Q: A lysine stands on one of the target's strands, beside a hydrophobic patch shared with its helices. That site belongs to an ABM domain-containing protein from Erwiniaceae, and the binder is an antibody Fv.

Target: MLMVVVKMKVSSADYARFKPLLVDNAAASLMEEGCFCFDIGELQEASPGSHAFLLYEVYQDREAFERHLTSAHFLSFDRQTAAMLQHKAIAFYQQIGK

Starting binder: VH: EVQLQQSGPELVKPGASVKMSCKASGYTSTYDLIHWVKQKPGQGLEWIGYIMIGAGFLKYNEKFKGKATLTSDKSSSTAYMELSSLTSEDSAVYYCARYVGELYWGQGTLVTVSA VL: DIVMTQSPATLSVTPGDRVSLSCRASQSIGNKVHWYRQKSHESPRLLIKYTDELDSGIPSRFSGSGSGSDFTLSINSVEPEDVGVYYCQNLRYGQLTFGSGTKLEIK

Predicted starting complex, target first:
């Protein structure tokens, strides 16, 4: 299985708009065939004026993640939030245990 | 609005290598896949592969493994393609492209391999 | 990987003819097909999105249909400006997989 970790930061000005969009994208992503996990968390000890998020995603394989990247819900989320992001990082892991 | 700016034309000798660039401007995301496409004169479009800028997520069309090498630089939002061991069969226009609800093509990089 | 097969390779027609261009995917891709026309010495021009949605500015004589693995681009009444090579494109999995193209000629 393919594990994907995403970290994102937004300003406090964008927080109220960003958070519902992230929640909606996560819910829609879990409806995808081959998306097994899409957990979202908010960093509890973030700096004032900035909000950080962690996304933990698990897909059946690379094809399943490629399908996610072309989905309407992801494209909509990405387009709406791109200008809000102060930081975005992505890392890929091969699952070696549970 | 997304724009892709590709490097200028290249005239190269057989057996050499060439590295071309594709700079993304406007909207950029670590989830963006930059695709590379080959088109020989008078022929169809061949998909080479994709790379996610700033991440180790990439894929090659099996036909182009060993011929093309895809890399990127996150700080400049630039994708690169290097073609190795050039022959006349590598003479083509090479496009980079990005899909974000609509398709955005670079202007193409002409590579001419001449003895 | 998904292979897109187009037929015919070349289509020679008279202005006013109705034509249909075929595109078959090696596996089901739902409605995730775009169609392009490439005129000589130009970049491809998007005609039809997601099987049947005309792109802005495309004449209504163009239409698309199909689902799953079999797709068709139709031109109700061909005009001389429609000369070019038509490509179908798979969008499934974020791959820019193209068919081999159908060359439309006026005769």
């Amino acid at each position: 299985m393919l594990m994907v970790v995403v970290k994102m930061k937004v300003s406090s000005a964008d927080y109220a708009r960003f958070k519902p969009l992230l929640v909606d994208n996560a819910a829609a992503s879990l409806m995808e065939e081959g998306c097994f996990c899409f957990d979202i968390g908010e960093l509890q000890e973030a700096s004032p004026g900035s909000h950080a998020f962690l996304l933990y995603e698990v897909y059946q394989d690379r094809e399943a993640f490629e399908r996610h990247l072309t989905s309407a819900h992801f494209l909509s989320f990405d387009r709406q939030t791109a200008a809000m992001l102060q930081h975005k990082a992505i890392a890929f892991y091969q699952q070696i245990g549970k | 609005e997304v724009q892709l700016q590709q490097s200028g034309p290249e005239l190269v000798k057989p057996g050499a290598s060439v590295k071309m660039s594709c700079k993304a401007s406007g909207y950029t995301s670590t989830y963006d896949l930059i695709h590379w496409v080959k088109q020989k004169p008078g022929q169809g479009l061949e998909w080479i592969g994709y790379i996610m800028i700033g991440a180790g997520f990439l894929k090659y069309n099996e036909k182009f493994k060993g011929k093309a090498t895809l890399t990127s630089d996150k700080s400049s939002s630039t994708a690169y393609m290097e073609l190795s061991s050039l022959t006349s069969e590598d003479s083509a226009v090479y496009y980079c492209a990005r899909y974000v609800g609509e398709l955005y093509w670079g202007q193409g990089t002409l590579v001419t391999v001449s003895a | 990987d998904i292979v897109m097969t187009q037929s015919p390779a070349t289509l020679s027609v008279t202005p006013g003819d109705r034509v249909s261009l075929s595109c078959r995917a090696s596996q089901s891709i739902g409605n995730k097909v775009h169609w392009y026309r490439q005129k000589s010495h130009e970049s491809p021009r998007l005609l039809i999105k997601y099987t049947d949605e005309l792109d802005s500015g495309i004449p209504s004589r163009f239409s698309g249909s199909g689902s799953g693995s079999d797709f068709t681009l139709s031109i109700n009444s061909v005009e001389p400006e429609d000369v070019g090579v038509y490509y179908c494109q798979n969008l499934r999995y974020g791959q820019l997989t193209f068919g081999s193209g159908t060359k439309l000629e006026i005769k």

How should I read what follows?

A: Every structure and binding outcome here is a model's prediction, with nothing measured in an assay. Numbering runs sequentially along each chain. Residues marked heavy or light are the binder's, and the rest, including that lysine, Lys88, are the target's. Each variant is compared with the parent sequence, the best design so far.

Q: Good or bad for binding: heavy Thr30 to Pro with heavy Tyr31 to Trp, both in CDR-H1?

A: Bad, by prediction. Heavy Thr30 only grazes Lys88, but heavy Tyr31 nestles among Val6, Leu69, Phe74, Lys88 and Ile90 and hydrogen-bonds to Glu57. The variant cannot be placed confidently. Tryptophan may crowd that pocket, or proline may distort the loop.

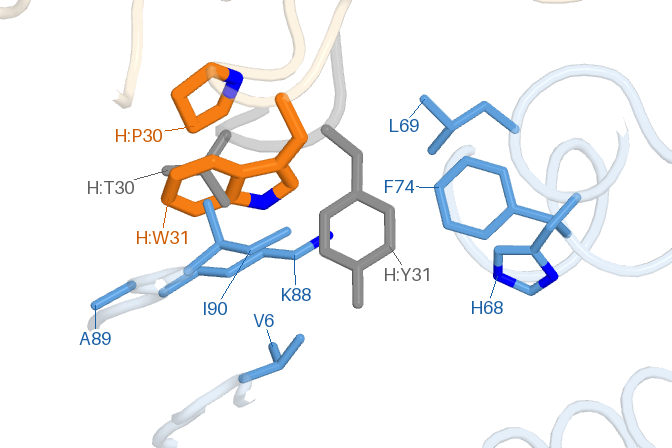
Heavy Thr30 to Pro and Tyr31 to Trp near Leu69, Phe74 and Lys88, with old side chains gray, new ones orange and target residues blue. Throughout, dashed lines are the polar contacts of just the one model drawn; only those that persist from model to model count as bonds in the text.

Q: Suppose light Tyr93 becomes Glu and light Gln95 becomes Tyr, in CDR-L3. Is that an upgrade?

A: No, a predicted downgrade. Light Tyr93 rests against Glu63 and Arg67, while light Gln95 brushes Glu66. No reliable pose emerges, though another carboxylate near two target glutamates could plausibly be repelled.

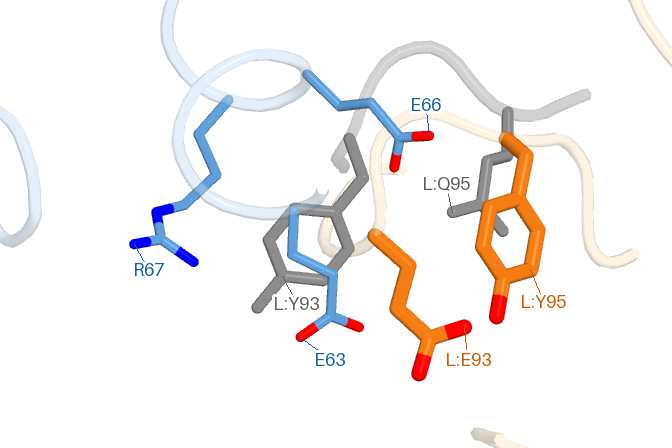
Light Tyr93 to Glu and Gln95 to Tyr, overlaid on the parent pose near Glu63, Glu66 and Arg67.

Q: True or false: heavy Tyr31 to Trp with heavy Gly101 to Tyr costs binding.

A: True, the predicted loss is large. Heavy Gly101, in CDR-H3, just reaches Leu75, and the variant's placement is uncertain. Both substitutions add bulk. Tryptophan at heavy 31 is suspect again, but is never tested alone.

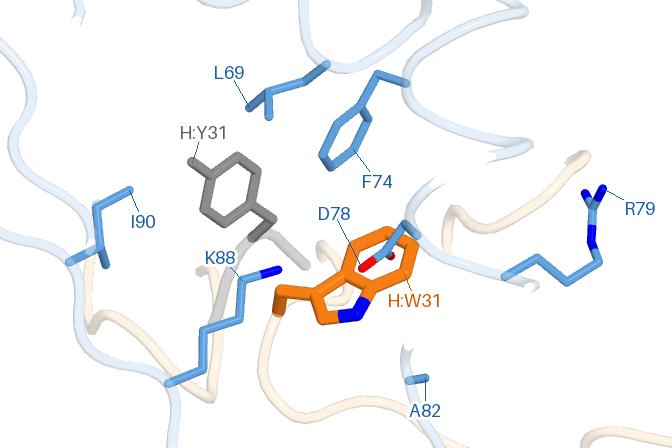
Heavy Tyr31 to Trp, overlaid on the parent pose near Leu69, Phe74 and Ile90.

Q: With light Tyr93 to Val alone, does the binder hold on more firmly?

A: Yes, far more firmly in the model, and this becomes the parent sequence. Valine trades tyrosine's contacts for packing against helical Glu66, Leu69 and Thr70. Heavy Thr30 gains Phe74, heavy Ala55 gains Phe92 and heavy Phe57 gains Leu2, although heavy Tyr50 stops packing against Glu66. The compact side chain probably lets the whole Fv seat better.

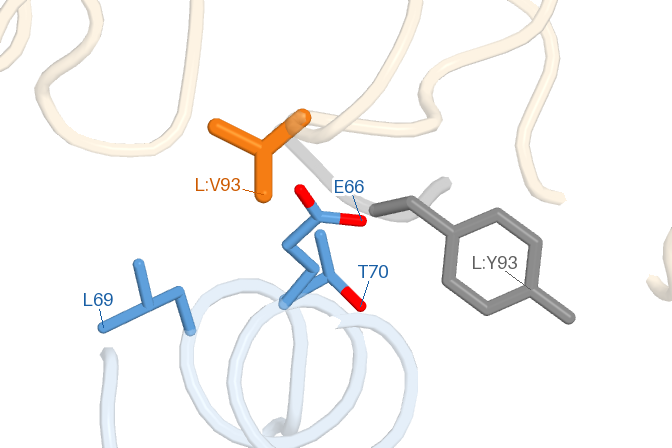
Light Tyr93 to Val beside Glu66, Leu69 and Thr70, with the old binder overlaid on the new pose.

Q: True or false: heavy Tyr99 to Trp with heavy Gly101 to Ala boosts affinity.

A: False; predicted affinity falls. Heavy Tyr99, in CDR-H3, packs against Leu69 and hydrogen-bonds to its backbone, whereas tryptophan merely skims Leu69 and Thr70. The alanine adds little. Light Lys49 also comes near the like-charged Arg79, and heavy Tyr27 loses a bond to Asp78, so several things may contribute.

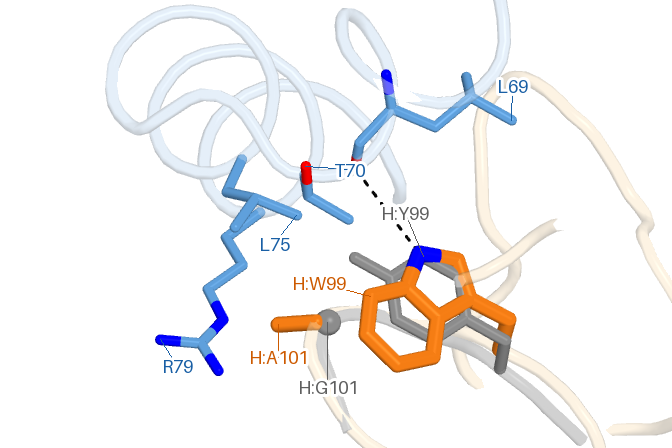
Heavy Tyr99 to Trp and Gly101 to Ala near Leu69, Thr70, Leu75 and Arg79.

Q: Does heavy Leu33 to Ile with light Val93 to Thr reduce binding?

A: No, predicted binding holds, and the parent sequence stays. Either residue at heavy 33, in CDR-H1, scarcely meets Leu69. Threonine keeps valine's branched shape but touches Glu66 and Thr70 only lightly. A new salt bridge from heavy Asp32 to Lys88 may compensate.

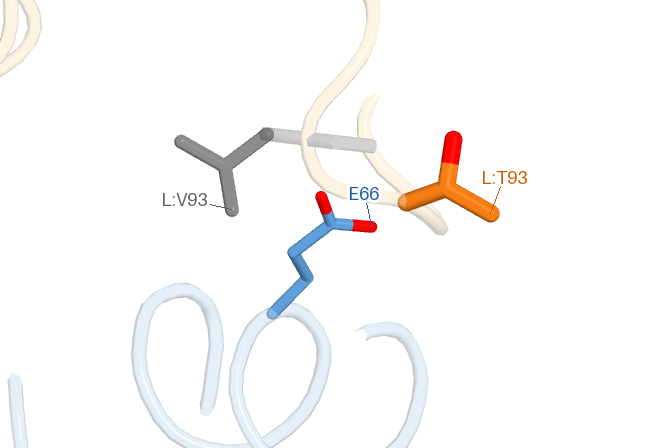
Light Val93 to Thr beside Glu66, with the old binder overlaid on the new pose.

Q: Good or bad: heavy Tyr27 to Trp with heavy Tyr99 to Phe?

A: Bad, the model says. At heavy 27, in CDR-H1, tryptophan keeps the packing against Ala82 but drops tyrosine's hydrogen bonds to Asp78. Phenylalanine shifts to Thr70 and has no hydroxyl for the Leu69 backbone. Light Arg92 also loses a salt bridge to Glu63. The blame cannot be divided.

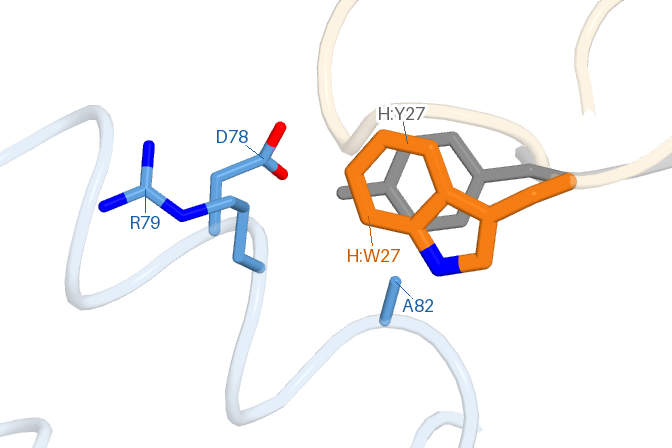
Heavy Tyr27 to Trp near Asp78, Arg79 and Ala82.

Q: Would swapping heavy Tyr31 to Arg and heavy Tyr99 to Asp be an upgrade?

A: No, a steep predicted downgrade, with no trustworthy pose. Both rings lie against Leu69, and heavy Tyr31 also meets Val6, Phe65, Phe74 and Ile90. Charges are probably costly to bury in such greasy surroundings.

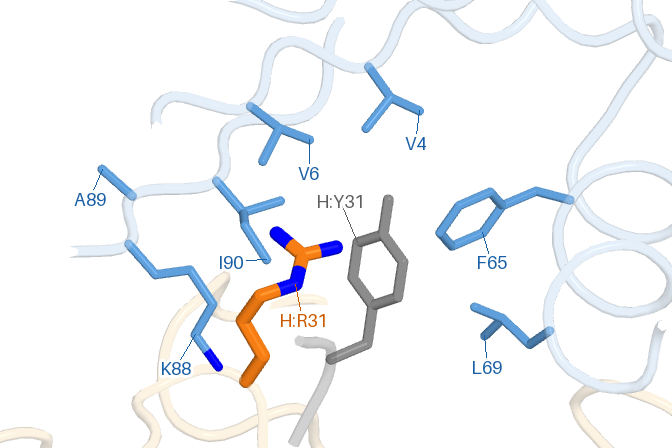
Heavy Tyr31 to Arg, overlaid on the parent pose near Val6, Phe65, Leu69 and Ile90.

Q: True or false: heavy Thr30 to Ala with light Lys32 to Arg loses binding.

A: True, as computed. Alanine keeps the backbone hydrogen bonds to Asp78 and Lys88, but lacks threonine's side-chain bond to Asp78 and its packing against Phe74 and Lys88. In CDR-L1, arginine gives up lysine's faint touch on Thr70. Heavy Leu33 gains packing on Leu69, while heavy Tyr99 loses its bond there. Losing threonine seems the likelier cause.

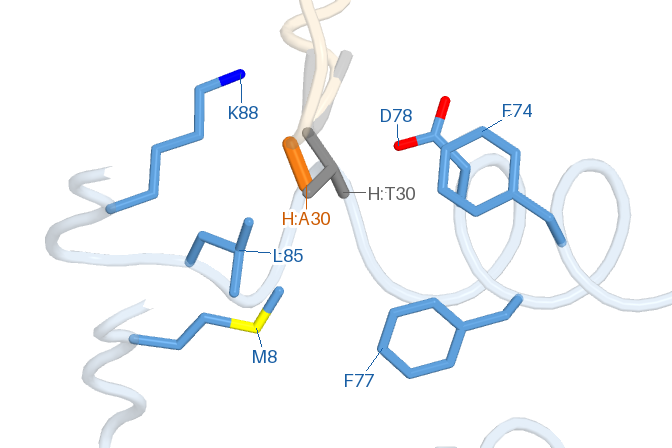
Heavy Thr30 to Ala near Phe74, Asp78 and Lys88.

Q: Does heavy Ser29 to Asn give a firmer hold?

A: No, a much weaker one is predicted. This CDR-H1 serine hydrogen-bonds to Asp78 and, through its backbone, to Lys88. With asparagine the model finds no convincing arrangement, perhaps because the larger side chain has no room.

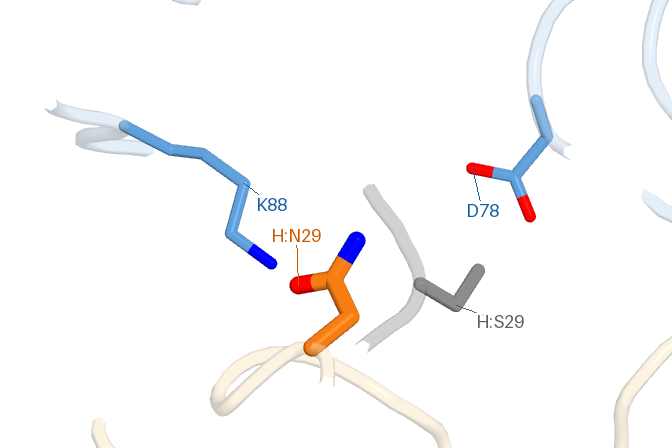
Heavy Ser29 to Asn, overlaid on the parent pose beside Asp78 and Lys88.

Q: True or false: heavy Phe57 to Glu, in CDR-H2, raises affinity.

A: False; predicted affinity drops sharply. The ring covers Leu2, Arg62, Phe65 and Phe92. Glutamate might seem a partner for Arg62, but no dependable pose results, suggesting that this patch needs a nonpolar cover.

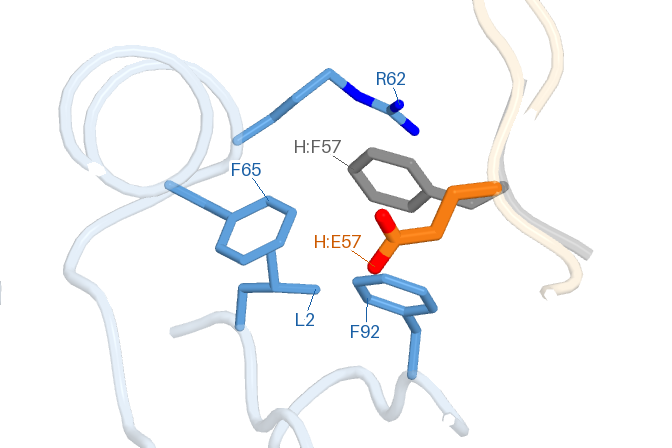
Heavy Phe57 to Glu, overlaid on the parent pose near Leu2, Arg62, Phe65 and Phe92.

Q: Does light Val33 to Leu reduce binding?

A: No, modelled binding stays about level. Neither side chain at this CDR-L1 position makes lasting contact with the target, and the substitution is not kept.

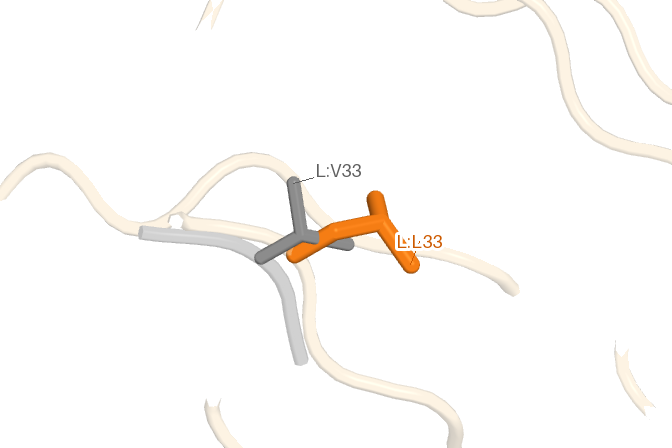
Light Val33 to Leu, with no target residue close enough to draw.

Q: Good or bad: heavy Ser29 to Gly with heavy Phe57 to Leu?

A: Good, by prediction, and both enter the parent sequence. Glycine loses the bond to Asp78 but keeps the backbone bond to Lys88, so smallness may matter more here than the hydroxyl. Leucine releases Leu2 yet still covers Arg62, Phe65 and Phe92, and heavy Ala55 gains Ile90. Neither substitution can take sole credit.

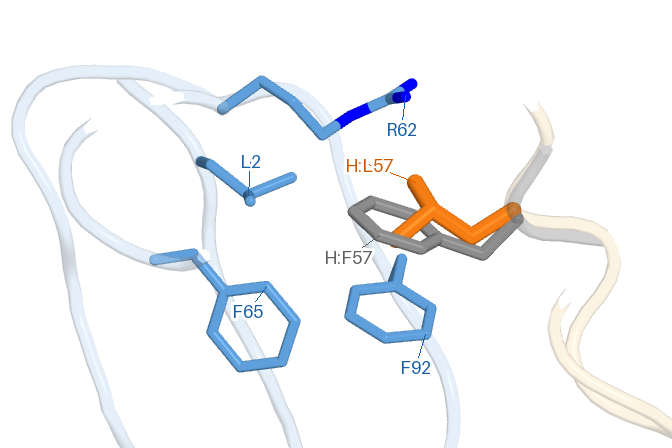
Heavy Phe57 to Leu near Leu2, Arg62, Phe65 and Phe92.

Q: Suppose light Arg92 becomes Tyr and light Val93 becomes Ser. An upgrade?

A: No, a large predicted downgrade. Neither residue at light 92 holds a steady contact in this comparison. Serine gives up valine's packing against Thr70 and only grazes Glu66. Heavy Tyr99 gains Thr70 but loses its bond to the Leu69 backbone, and framework heavy Lys74 loses one to the Lys88 backbone. Serine may be too small to brace the interface, though it is not tested alone.

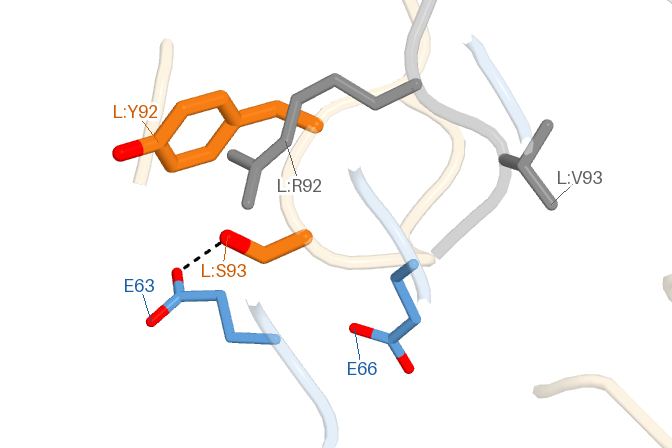
Light Arg92 to Tyr and Val93 to Ser near Glu63 and Glu66, with the old binder overlaid on the new pose.

Q: True or false: heavy Tyr27 to Pro with heavy Leu33 to Met costs binding.

A: False; predicted binding improves, and both are carried forward. Proline still packs against Ala82, without tyrosine's bond to the Asp78 backbone, so that bond appears dispensable. Methionine, like leucine, hardly reaches Leu69. Heavy Asp32 gains a salt bridge to Lys88. Proline may steady the loop, but the contacts do not settle which substitution helps.

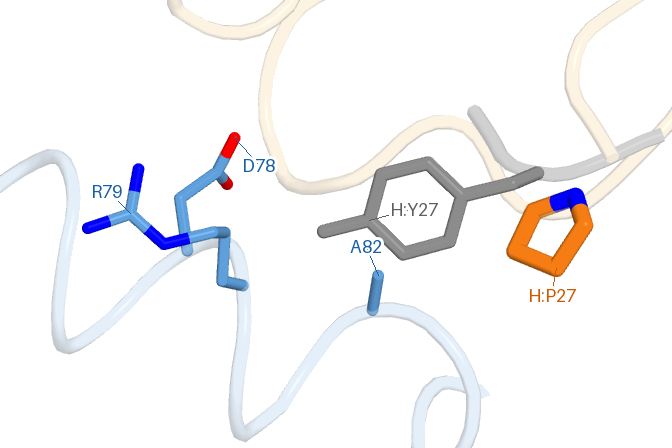
Heavy Tyr27 to Pro near Asp78, Arg79 and Ala82.

Q: With heavy Met52 to Ile, in CDR-H2, is the hold firmer?

A: No, far less firm in the model. Methionine packs against Phe65 and Phe92, whereas isoleucine only brushes them and Leu69. Heavy Thr30 also loses its packing against Met8 and its backbone bond to Lys88. A shorter, branched side chain probably cannot follow methionine's flexible path.

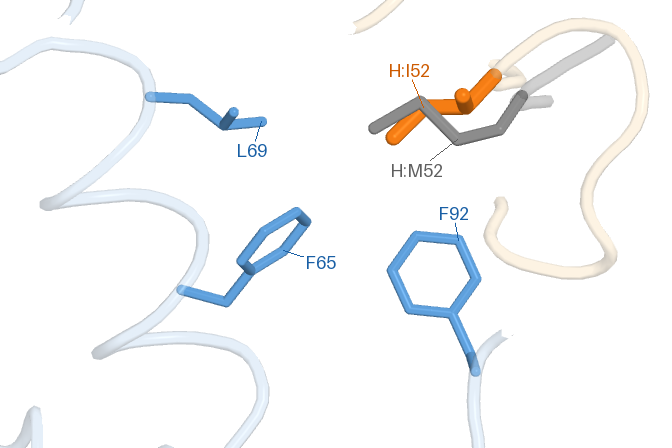
Heavy Met52 to Ile near Phe65, Leu69 and Phe92.

Q: Which design is best overall?

A: The one combining light Tyr93 to Val with heavy Tyr27 to Pro, Ser29 to Gly, Leu33 to Met and Phe57 to Leu. It is predicted to bind far better than the start, with a confidently modelled interface.

Final binder: VH: EVQLQQSGPELVKPGASVKMSCKASGPTGTYDMIHWVKQKPGQGLEWIGYIMIGAGLLKYNEKFKGKATLTSDKSSSTAYMELSSLTSEDSAVYYCARYVGELYWGQGTLVTVSA VL: DIVMTQSPATLSVTPGDRVSLSCRASQSIGNKVHWYRQKSHESPRLLIKYTDELDSGIPSRFSGSGSGSDFTLSINSVEPEDVGVYYCQNLRVGQLTFGSGTKLEIK

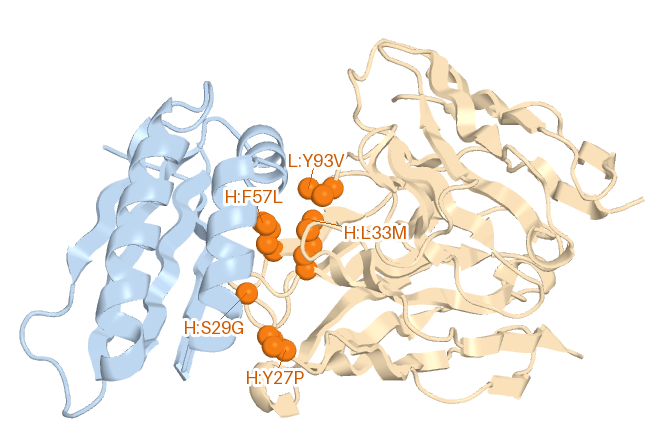
The final complex, with the target pale blue, the binder pale orange and side chains that differ from the start as orange spheres.

Q: What does this target want from a binder?

A: The predictions favor nonpolar cover over Phe65, Leu69, Phe74, Ile90 and Phe92, supplied by heavy Tyr31, flexible heavy Met52, small heavy Ala55 and a hydrophobe such as leucine at heavy 57. They favor a compact, branched residue at light 93 against Glu66 and Thr70, and tyrosine at heavy 99 to bond with the Leu69 backbone.

Around Lys88 and Asp78, they favor a tiny residue at heavy 29, threonine at heavy 30 and aspartate at heavy 32, with proline fitting at heavy 27. The helical edge is met by heavy Tyr50, plus salt bridges from heavy Lys59 to Glu66 and light Arg92 to Glu63.

They disfavor charge on the hydrophobic patch, extra bulk at heavy 29 and branching at heavy 52. On evidence from paired substitutions only, they also discourage tryptophan at heavy 27, 31 or 99, and glutamate or serine at light 93.